# Tuning a minibinder for an actinomycete acyl carrier protein

The target is an acyl carrier protein from Actinomycetes: MTGKSIGHDREELIRQRVADIWREVLTVSGDQPDATFFELSGDSVAAVRIVSRIEEDLDVLIDVGDIFEDDPTLASLTDSVLHRTTSPAHG

The starting binder is a 91-residue miniprotein: SAFREEIREAIRRLRRLIRMLERIIESEIDDEELREAYREFFAGEDFFYLYRRAVEFEDEELDDEEKEDVERFAELFDRFFRKYREWRRRR

Modelled complex:
């Protein structure tokens, strides 16, 4: 009998939810795992919607400006969200 | 209401930025002008917060004129940022 990690289930929820948000906002209909935000024709409204949906669904704050600076892929955005979930900011 | 007054003030700030962006997009911009414009948008984190709120409230709280201002700014900002990204890639 092994101990179950609650963080593991939450990480899988985060990965699924960020992927769903990404696909819906950027209108991804196919499998494009390496495409960046700008390669998928992301714009400022899309960046706002992604950030707003992530905060609403997952309670994680991502700066809109960081989307523009980083030009993330789905994978790199997901890593950023996971990092902020596992290392909450202390003032 | 005080909330609606705050959004209208944010939109007035966007209108001033629209005029600046139109000048920047239409001219051949040297490196210092581009850096100044970039600093205006990204060093002031209040701007992205206010812009995000305006976009989030578009369907609920903004009148038609305010919606047009937000859309106009989004168009100009996206054109500016594409120009800025291309300038950065030359190095």
């Amino acid at each position: 009998m092994t101990g179950k990690s609650i963080g593991h289930d939450r990480e899988e929820l985060i990965r699924q939810r960020v992927a769903d948000i990404w696909r819906e906002v950027l209108t991804v209909s196919g499998d494009q795992p390496d495409a960046t935000f700008f390669e998928l024709s992301g714009d400022s409204v899309a960046a706002v919607r992604i950030v707003s949906r992530i905060e609403e669904d997952l309670d994680v704050l991502i700066d809109v400006g960081d989307i523009f600076e980083d030009d993330p892929t789905l994978a790199s955005l997901t890593d950023s969200v996971l990092h902020r979930t596992t290392s909450p900011a202390h003032g | 209401s005080a909330f609606r007054e705050e959004i209208r003030e944010a939109i007035r700030r966007l209108r001033r930025l629209i005029r600046m962006l139109e000048r920047i997009i239409e001219s051949e911009i040297d490196d210092e002008e581009l850096r100044e414009a970039y600093r205006e948008f990204f060093a002031g984190e209040d701007f992205f917060y206010l812009y995000r709120r305006a976009v989030e409230f578009e369907d609920e709280e903004l009148d038609d004129e305010e919606k047009e201002d937000v859309e106009r700014f989004a168009e100009l900002f996206d054109r500016f940022f594409r120009k800025y990204r291309e300038w950065r890639r030359r190095r």

The site is mostly helical. It includes the target's nonpolar Phe38, Val45, Val48, Val64 and Phe68, its Ser44 and Ser52, and its acidic Asp43, Glu55, Glu56, Glu69 and Asp71.

All structures and binding effects here come from computer prediction, not from experiment. Every substitution is in the binder, and each mutant is built from and compared with the reference, the best design so far.

## 1. Glu45→Gln + Arg85→Glu

Glu45, in helix 3, has no steady target contact, while Arg85, in helix 4, lies against target Phe38 and forms a salt bridge with target Asp71. What follows from changing both charges?

The mutant is a poorer predicted binder, with no reliable placement on the target. Glu85 may be repelled by target Asp71, though either substitution could be responsible.

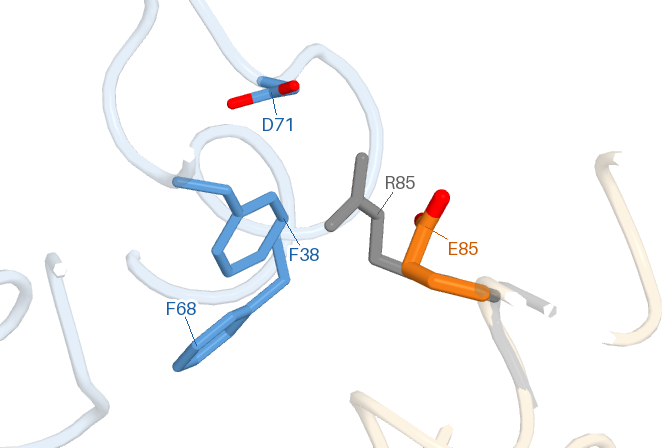
Arg85→Glu with target Phe38, Phe68 and Asp71; close-ups show the old side chain gray, the new one orange and target residues blue. Each close-up shows one of several predicted models, with close polar atoms joined by dashes; the text goes by what most predictions agree on, which may be fewer bonds.

## 2. Tyr51→Trp + Phe77→Tyr

Tyr51, in helix 3, hydrogen-bonds to target Ser44 and touches target Val48. Phe77, in helix 4, contacts target Ser44 and Phe68. How do larger aromatics fare?

The pair is predicted to be deleterious, and the binding mode becomes uncertain. Either enlargement might crowd the space around target Ser44.

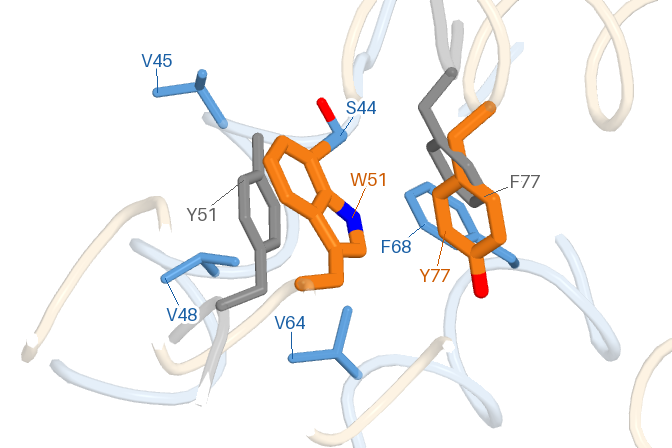
Tyr51→Trp + Phe77→Tyr with target Ser44, Val48 and Phe68.

## 3. Glu56→Asp + Phe81→Met

Binder Glu56, in helix 3, hydrogen-bonds to target Ser52, and Phe81, in helix 4, meets target Phe38 and Phe68. What do a shorter acid and a flexible chain do?

Together they are predicted to be neutral, so the reference stays. Asp56 loses steady contact, Met81 keeps only target Phe68, and Arg85's salt bridge disappears. The lost contacts appear dispensable here.

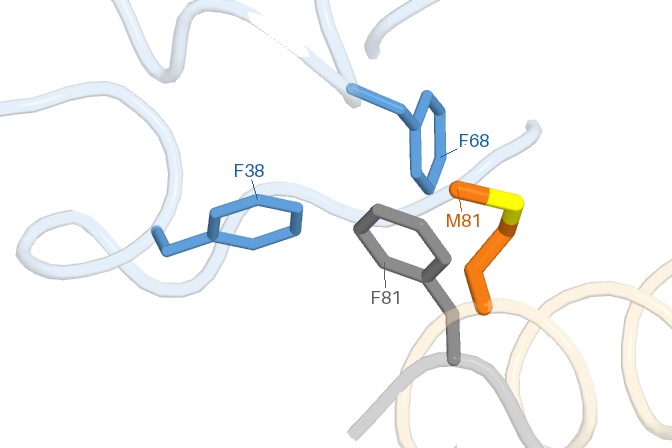
Phe81→Met with target Phe38 and Phe68.

## 4. Phe48→Tyr + Phe81→Leu

Phe48, in helix 3, rests on target Val64, and Phe81 on target Phe38 and Phe68. What happens when one gains a hydroxyl and the other loses its ring?

This mutant is predicted to bind more tightly and becomes the reference. Tyr48 keeps target Val64, Leu81 retains only target Phe68, and binder Phe42 leaves target Gly65. These contacts do not explain the gain, and neither substitution can be credited alone.

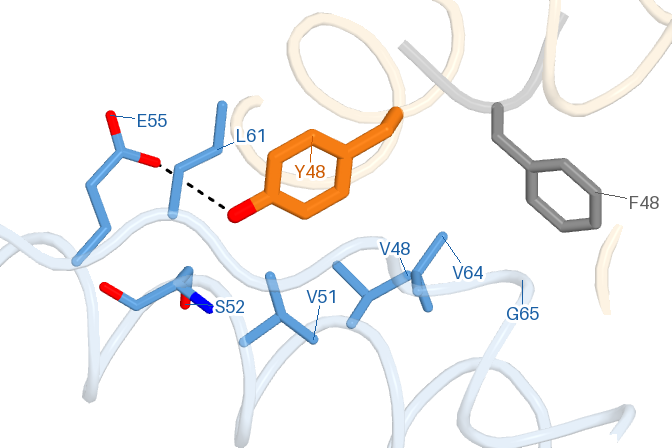
Phe48→Tyr with target Val48, Val51, Ser52 and Val64.

## 5. Tyr38→Trp + Arg52→Lys

Tyr38, in helix 2, touches target Phe68. Arg52, in helix 3, lies along target Val48 and pairs with target Glu55. How do chemically similar replacements compare?

Predicted binding is about the same, and the reference stands. Trp38 and Lys52 preserve those contacts, Lys52 adds target Ser52, and binder Phe42 regains target Gly65. Lysine's long, positive chain plausibly does arginine's job.

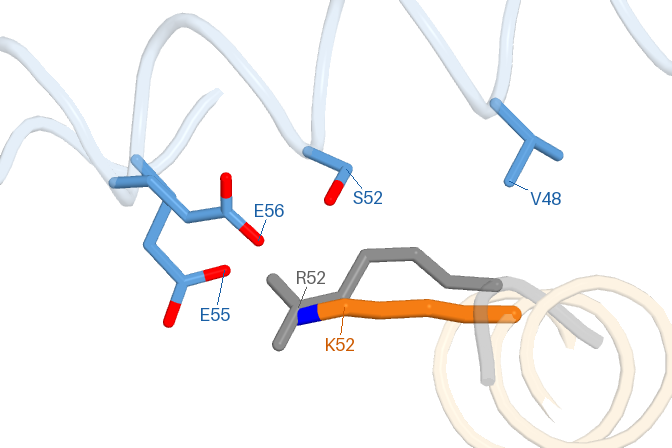
Arg52→Lys with target Val48, Ser52, Glu55 and Glu56.

## 6. Glu56→Arg + Arg85→Trp

Binder Glu56 now only grazes target Ser52, while Arg85 leans on target Phe38. What if the first turns positive and the second aromatic?

The mutant is expected to be a much weaker binder, and no dependable complex emerges. Tryptophan may be a poor substitute for a flexible cation near target Asp71, but Arg56 could also contribute.

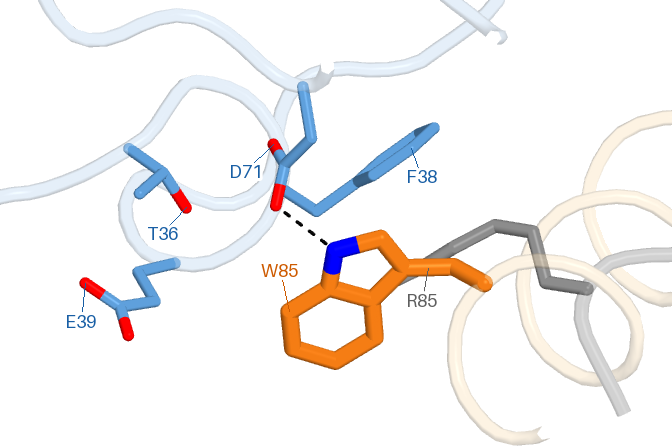
Arg85→Trp with target Thr36, Phe38, Glu39 and Asp71.

## 7. Phe77→Ile + Arg88→His

Phe77 contacts target Ser44 and Phe68. Arg88, in helix 4, makes a salt bridge and a backbone hydrogen bond with target Glu69. What do shorter side chains bring?

The design is predicted to bind worse. Ile77 keeps target Ser44 but loses Phe68, and His88 has no steady partner. These losses probably outweigh new contacts from binder Phe47 to target Val64 and binder Arg52 to target Glu56.

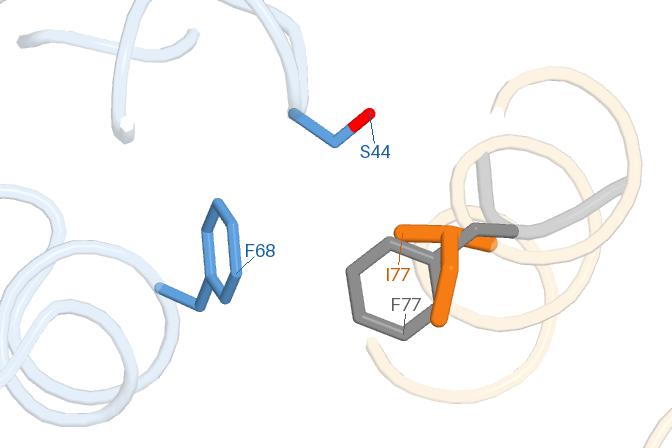
Phe77→Ile with target Ser44 and Phe68.

## 8. Arg85→Ser

Arg85's steady partner in this reference is target Phe38. How does a small polar residue serve there?

It is predicted to be strongly deleterious, leaving the binder without a credible position. This single substitution shows that position 85 matters in its own right. Arginine probably offers both reach to target Phe38 and a charge suited to the acidic surroundings.

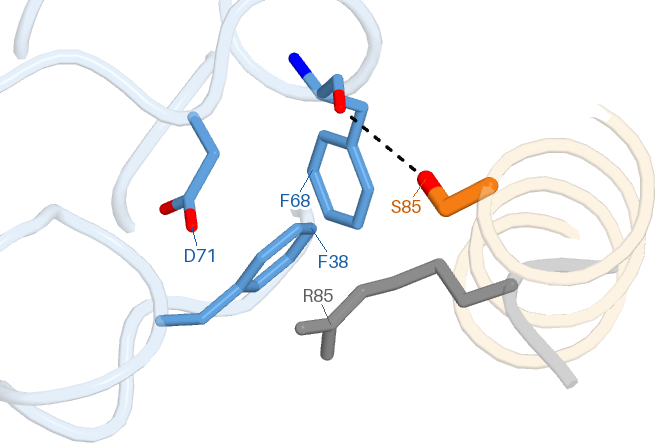
Arg85→Ser with target Phe38, Phe68 and Asp71.

## 9. Arg52→Thr + Arg85→Val

Arg52 engages target Val48 and Glu55, and Arg85 engages target Phe38. What is the effect of short, branched replacements?

The result is a far poorer predicted binder whose placement is unresolved. Both positions give up length and positive charge. The serine result suggests that losing Arg85 could suffice, so Thr52's share is unknown.

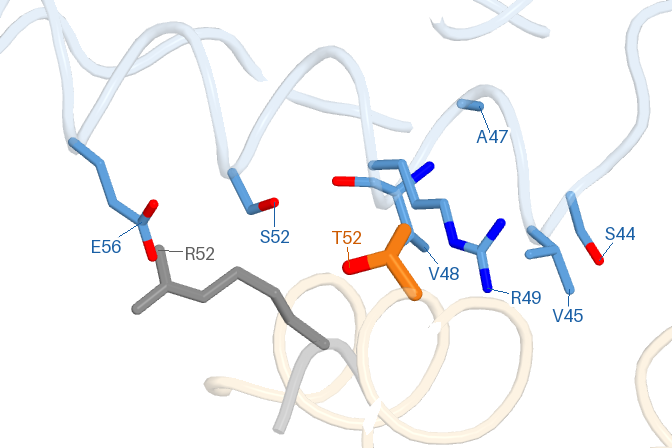
Arg52→Thr, overlaid on the reference's pose, with target Val48, Ser52 and Glu56.

## 10. Tyr38→Trp + Leu81→Met

Tyr38 and Leu81 both touch target Phe68. How does that ring take to two different neighbors?

The mutant is predicted to bind more weakly, with no trustworthy bound arrangement. Each new residue has appeared in a neutral pair, so the combination may fit poorly, or Leu81 may simply suit better than methionine. The cause remains open.

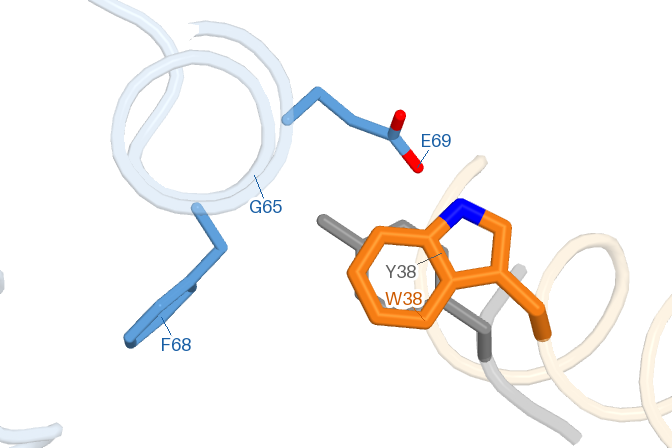
Tyr38→Trp with target Gly65, Phe68 and Glu69.

## 11. Asp78→Val

Asp78, in helix 4, sits against the like-charged target Asp43 and hydrogen-bonds to the side chain and backbone of target Ser44. What does a nonpolar residue do here?

The mutant is predicted to bind far worse, and its docking is uncertain. Valine removes the repulsion but cannot make the hydrogen bonds, which are likely worth much more.

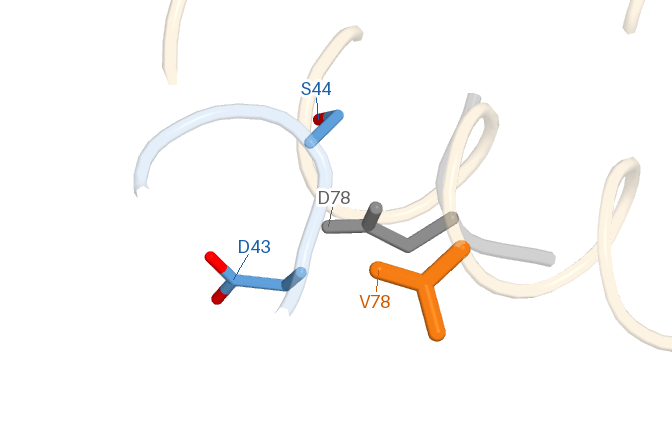
Asp78→Val, overlaid on the reference's pose, with target Asp43 and Ser44.

## 12. Tyr51→Phe + Val55→Leu

Tyr51 hydrogen-bonds to target Ser44 and touches target Val48, while Val55, also in helix 3, meets target Arg49. What comes of dropping a hydroxyl and lengthening a nonpolar chain?

This is a far better predicted binder, and the new reference. Phe51 keeps both partners without the hydrogen bond, and Leu55 reaches target Val45 and Val48. Binder Arg52 gains a salt bridge to target Glu56, while binder Phe42 leaves target Phe68. Better coverage of the target's valines is a likely reason, though the substitutions are not tested separately.

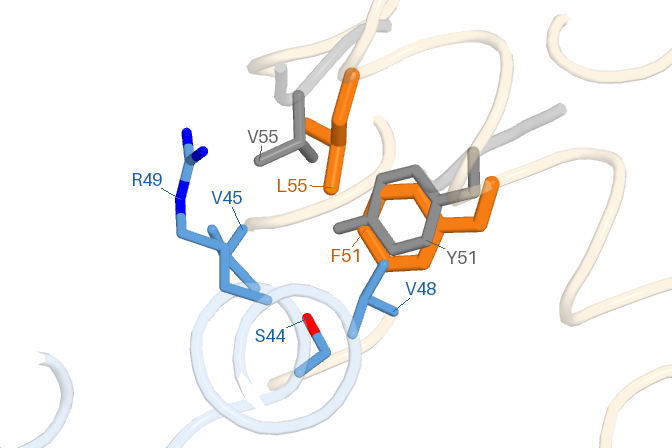
Tyr51→Phe + Val55→Leu with target Ser44, Val45, Val48 and Arg49.

## 13. Tyr84→Phe

Tyr84, in helix 4, lies against target Glu69 and hydrogen-bonds to it. What is its hydroxyl worth?

Removing it is predicted to be beneficial, and this mutant takes over as the reference. Phe84 only brushes target Glu69, and binder Arg88 loses its salt bridge there. The contacts offer no explanation for the improvement.

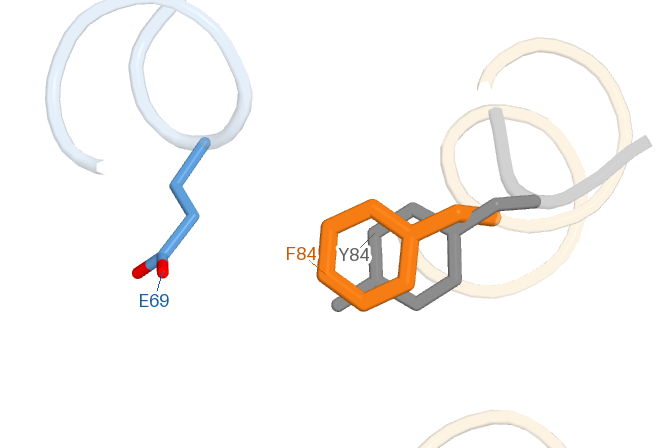
Tyr84→Phe with target Glu69.

## 14. Tyr38→Trp

Tyr38 now touches target Glu69 and hydrogen-bonds to it. How does tryptophan fare alone in this setting?

The mutant is expected to be a weaker binder. Trp38 keeps the hydrogen bond and adds target Phe68, and binder Phe42 and Phe47 gain contacts. However, Arg85 loses its salt bridge to target Asp71, present in this reference, and Arg88 stops resting on target Glu69. The larger ring may displace helix 4.

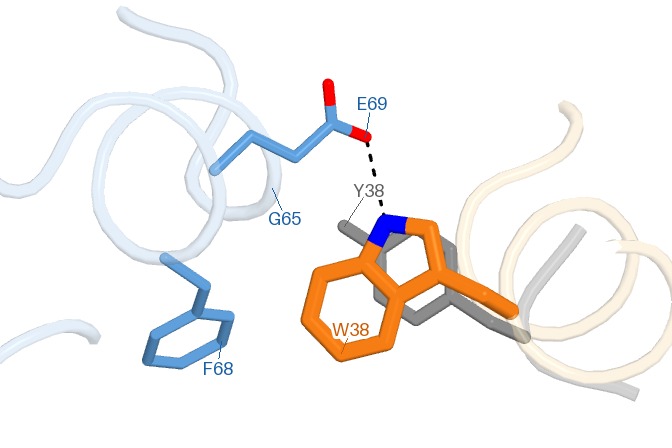
Tyr38→Trp with target Gly65, Phe68 and Glu69.

## 15. Tyr38→Gln + Tyr49→Met

Tyr38 engages target Glu69, while Tyr49, in helix 3, skims target Glu55 and Leu61. What happens without these rings?

The design is predicted to bind worse. Gln38 keeps the hydrogen bond but not the packing, and Met49 has no steady contact. Binder Phe42 again gains contacts while Arg85 and Arg88 lose the same ones. Tyrosine's particular shape at position 38 may matter, although Met49 could contribute.

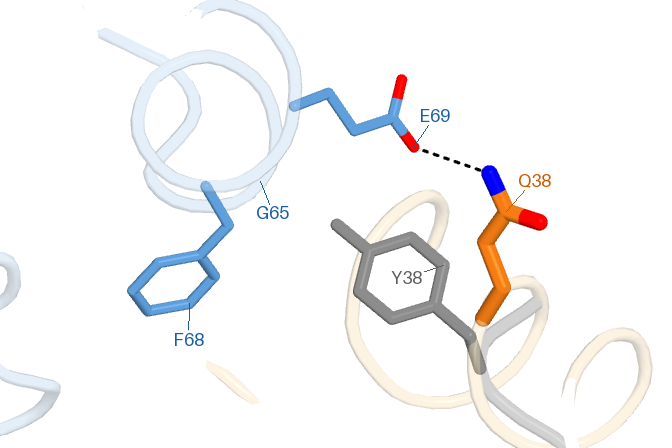
Tyr38→Gln with target Gly65, Phe68 and Glu69.

## 16. Leu55→Ser

Leu55 covers target Val45 and Val48. How does a small hydroxyl side chain compare?

The mutant is predicted to bind much more weakly and has no convincing bound position. Serine is probably too short and polar to bury those valines, which supports a role for Leu55 in the earlier gain.

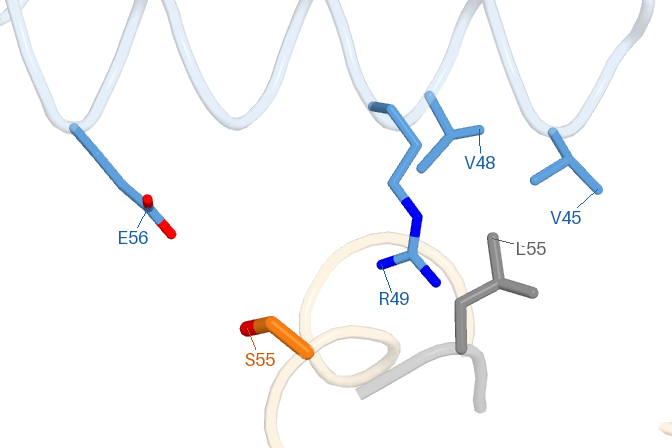
Leu55→Ser, overlaid on the reference's pose, with target Val45, Val48 and Arg49.

## What this target wants

The best design is mutant 13: SAFREEIREAIRRLRRLIRMLERIIESEIDDEELREAYREFFAGEDFYYLFRRALEFEDEELDDEEKEDVERFAELFDRFLRKFREWRRRR

It carries Phe48→Tyr + Tyr51→Phe + Val55→Leu + Phe81→Leu + Tyr84→Phe and is a far better predicted binder than the start, with a confidently modelled interface.

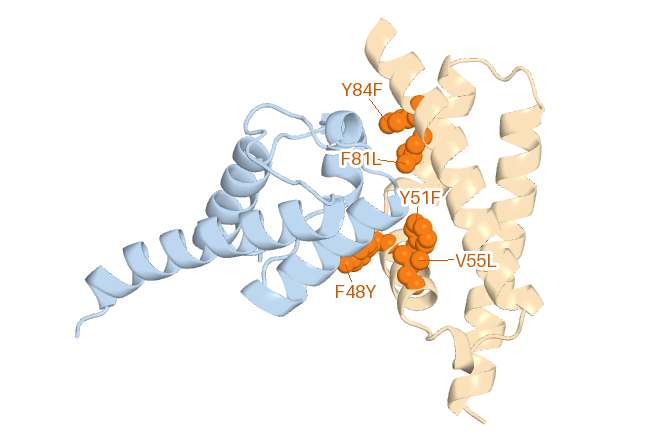
The final complex, with the target pale blue, the binder pale orange and side chains that differ from the start as orange spheres.

On helix 3, the predictions favor nonpolar cover for the target's valines: Phe51 on target Val48, Leu55 on target Val45 and Val48, and Tyr48 on target Val48, Val51 and Val64. Tyr48 also hydrogen-bonds to the backbone of target Ser52. Binder position 52 suits a long cation facing target Glu55 and Glu56.

On helix 4, they favor Phe77 and Leu81 against target Ser44 and Phe68, Asp78 hydrogen-bonded to target Ser44, and Arg85 spanning target Phe38 and Asp71. Around target Glu69, the preferred set is binder Tyr38, Phe84 and Arg88.

The clearest things to avoid, judging by single substitutions, are serine at binder position 55 or 85, valine at 78 and, in the final setting, tryptophan at 38. Enlarging positions 51 and 77 together is also disfavored. Extra contacts do not guarantee stronger predicted binding, and hydrogen bonds differ in value: Asp78's appear important, while those of Tyr51 and Tyr84 can be given up.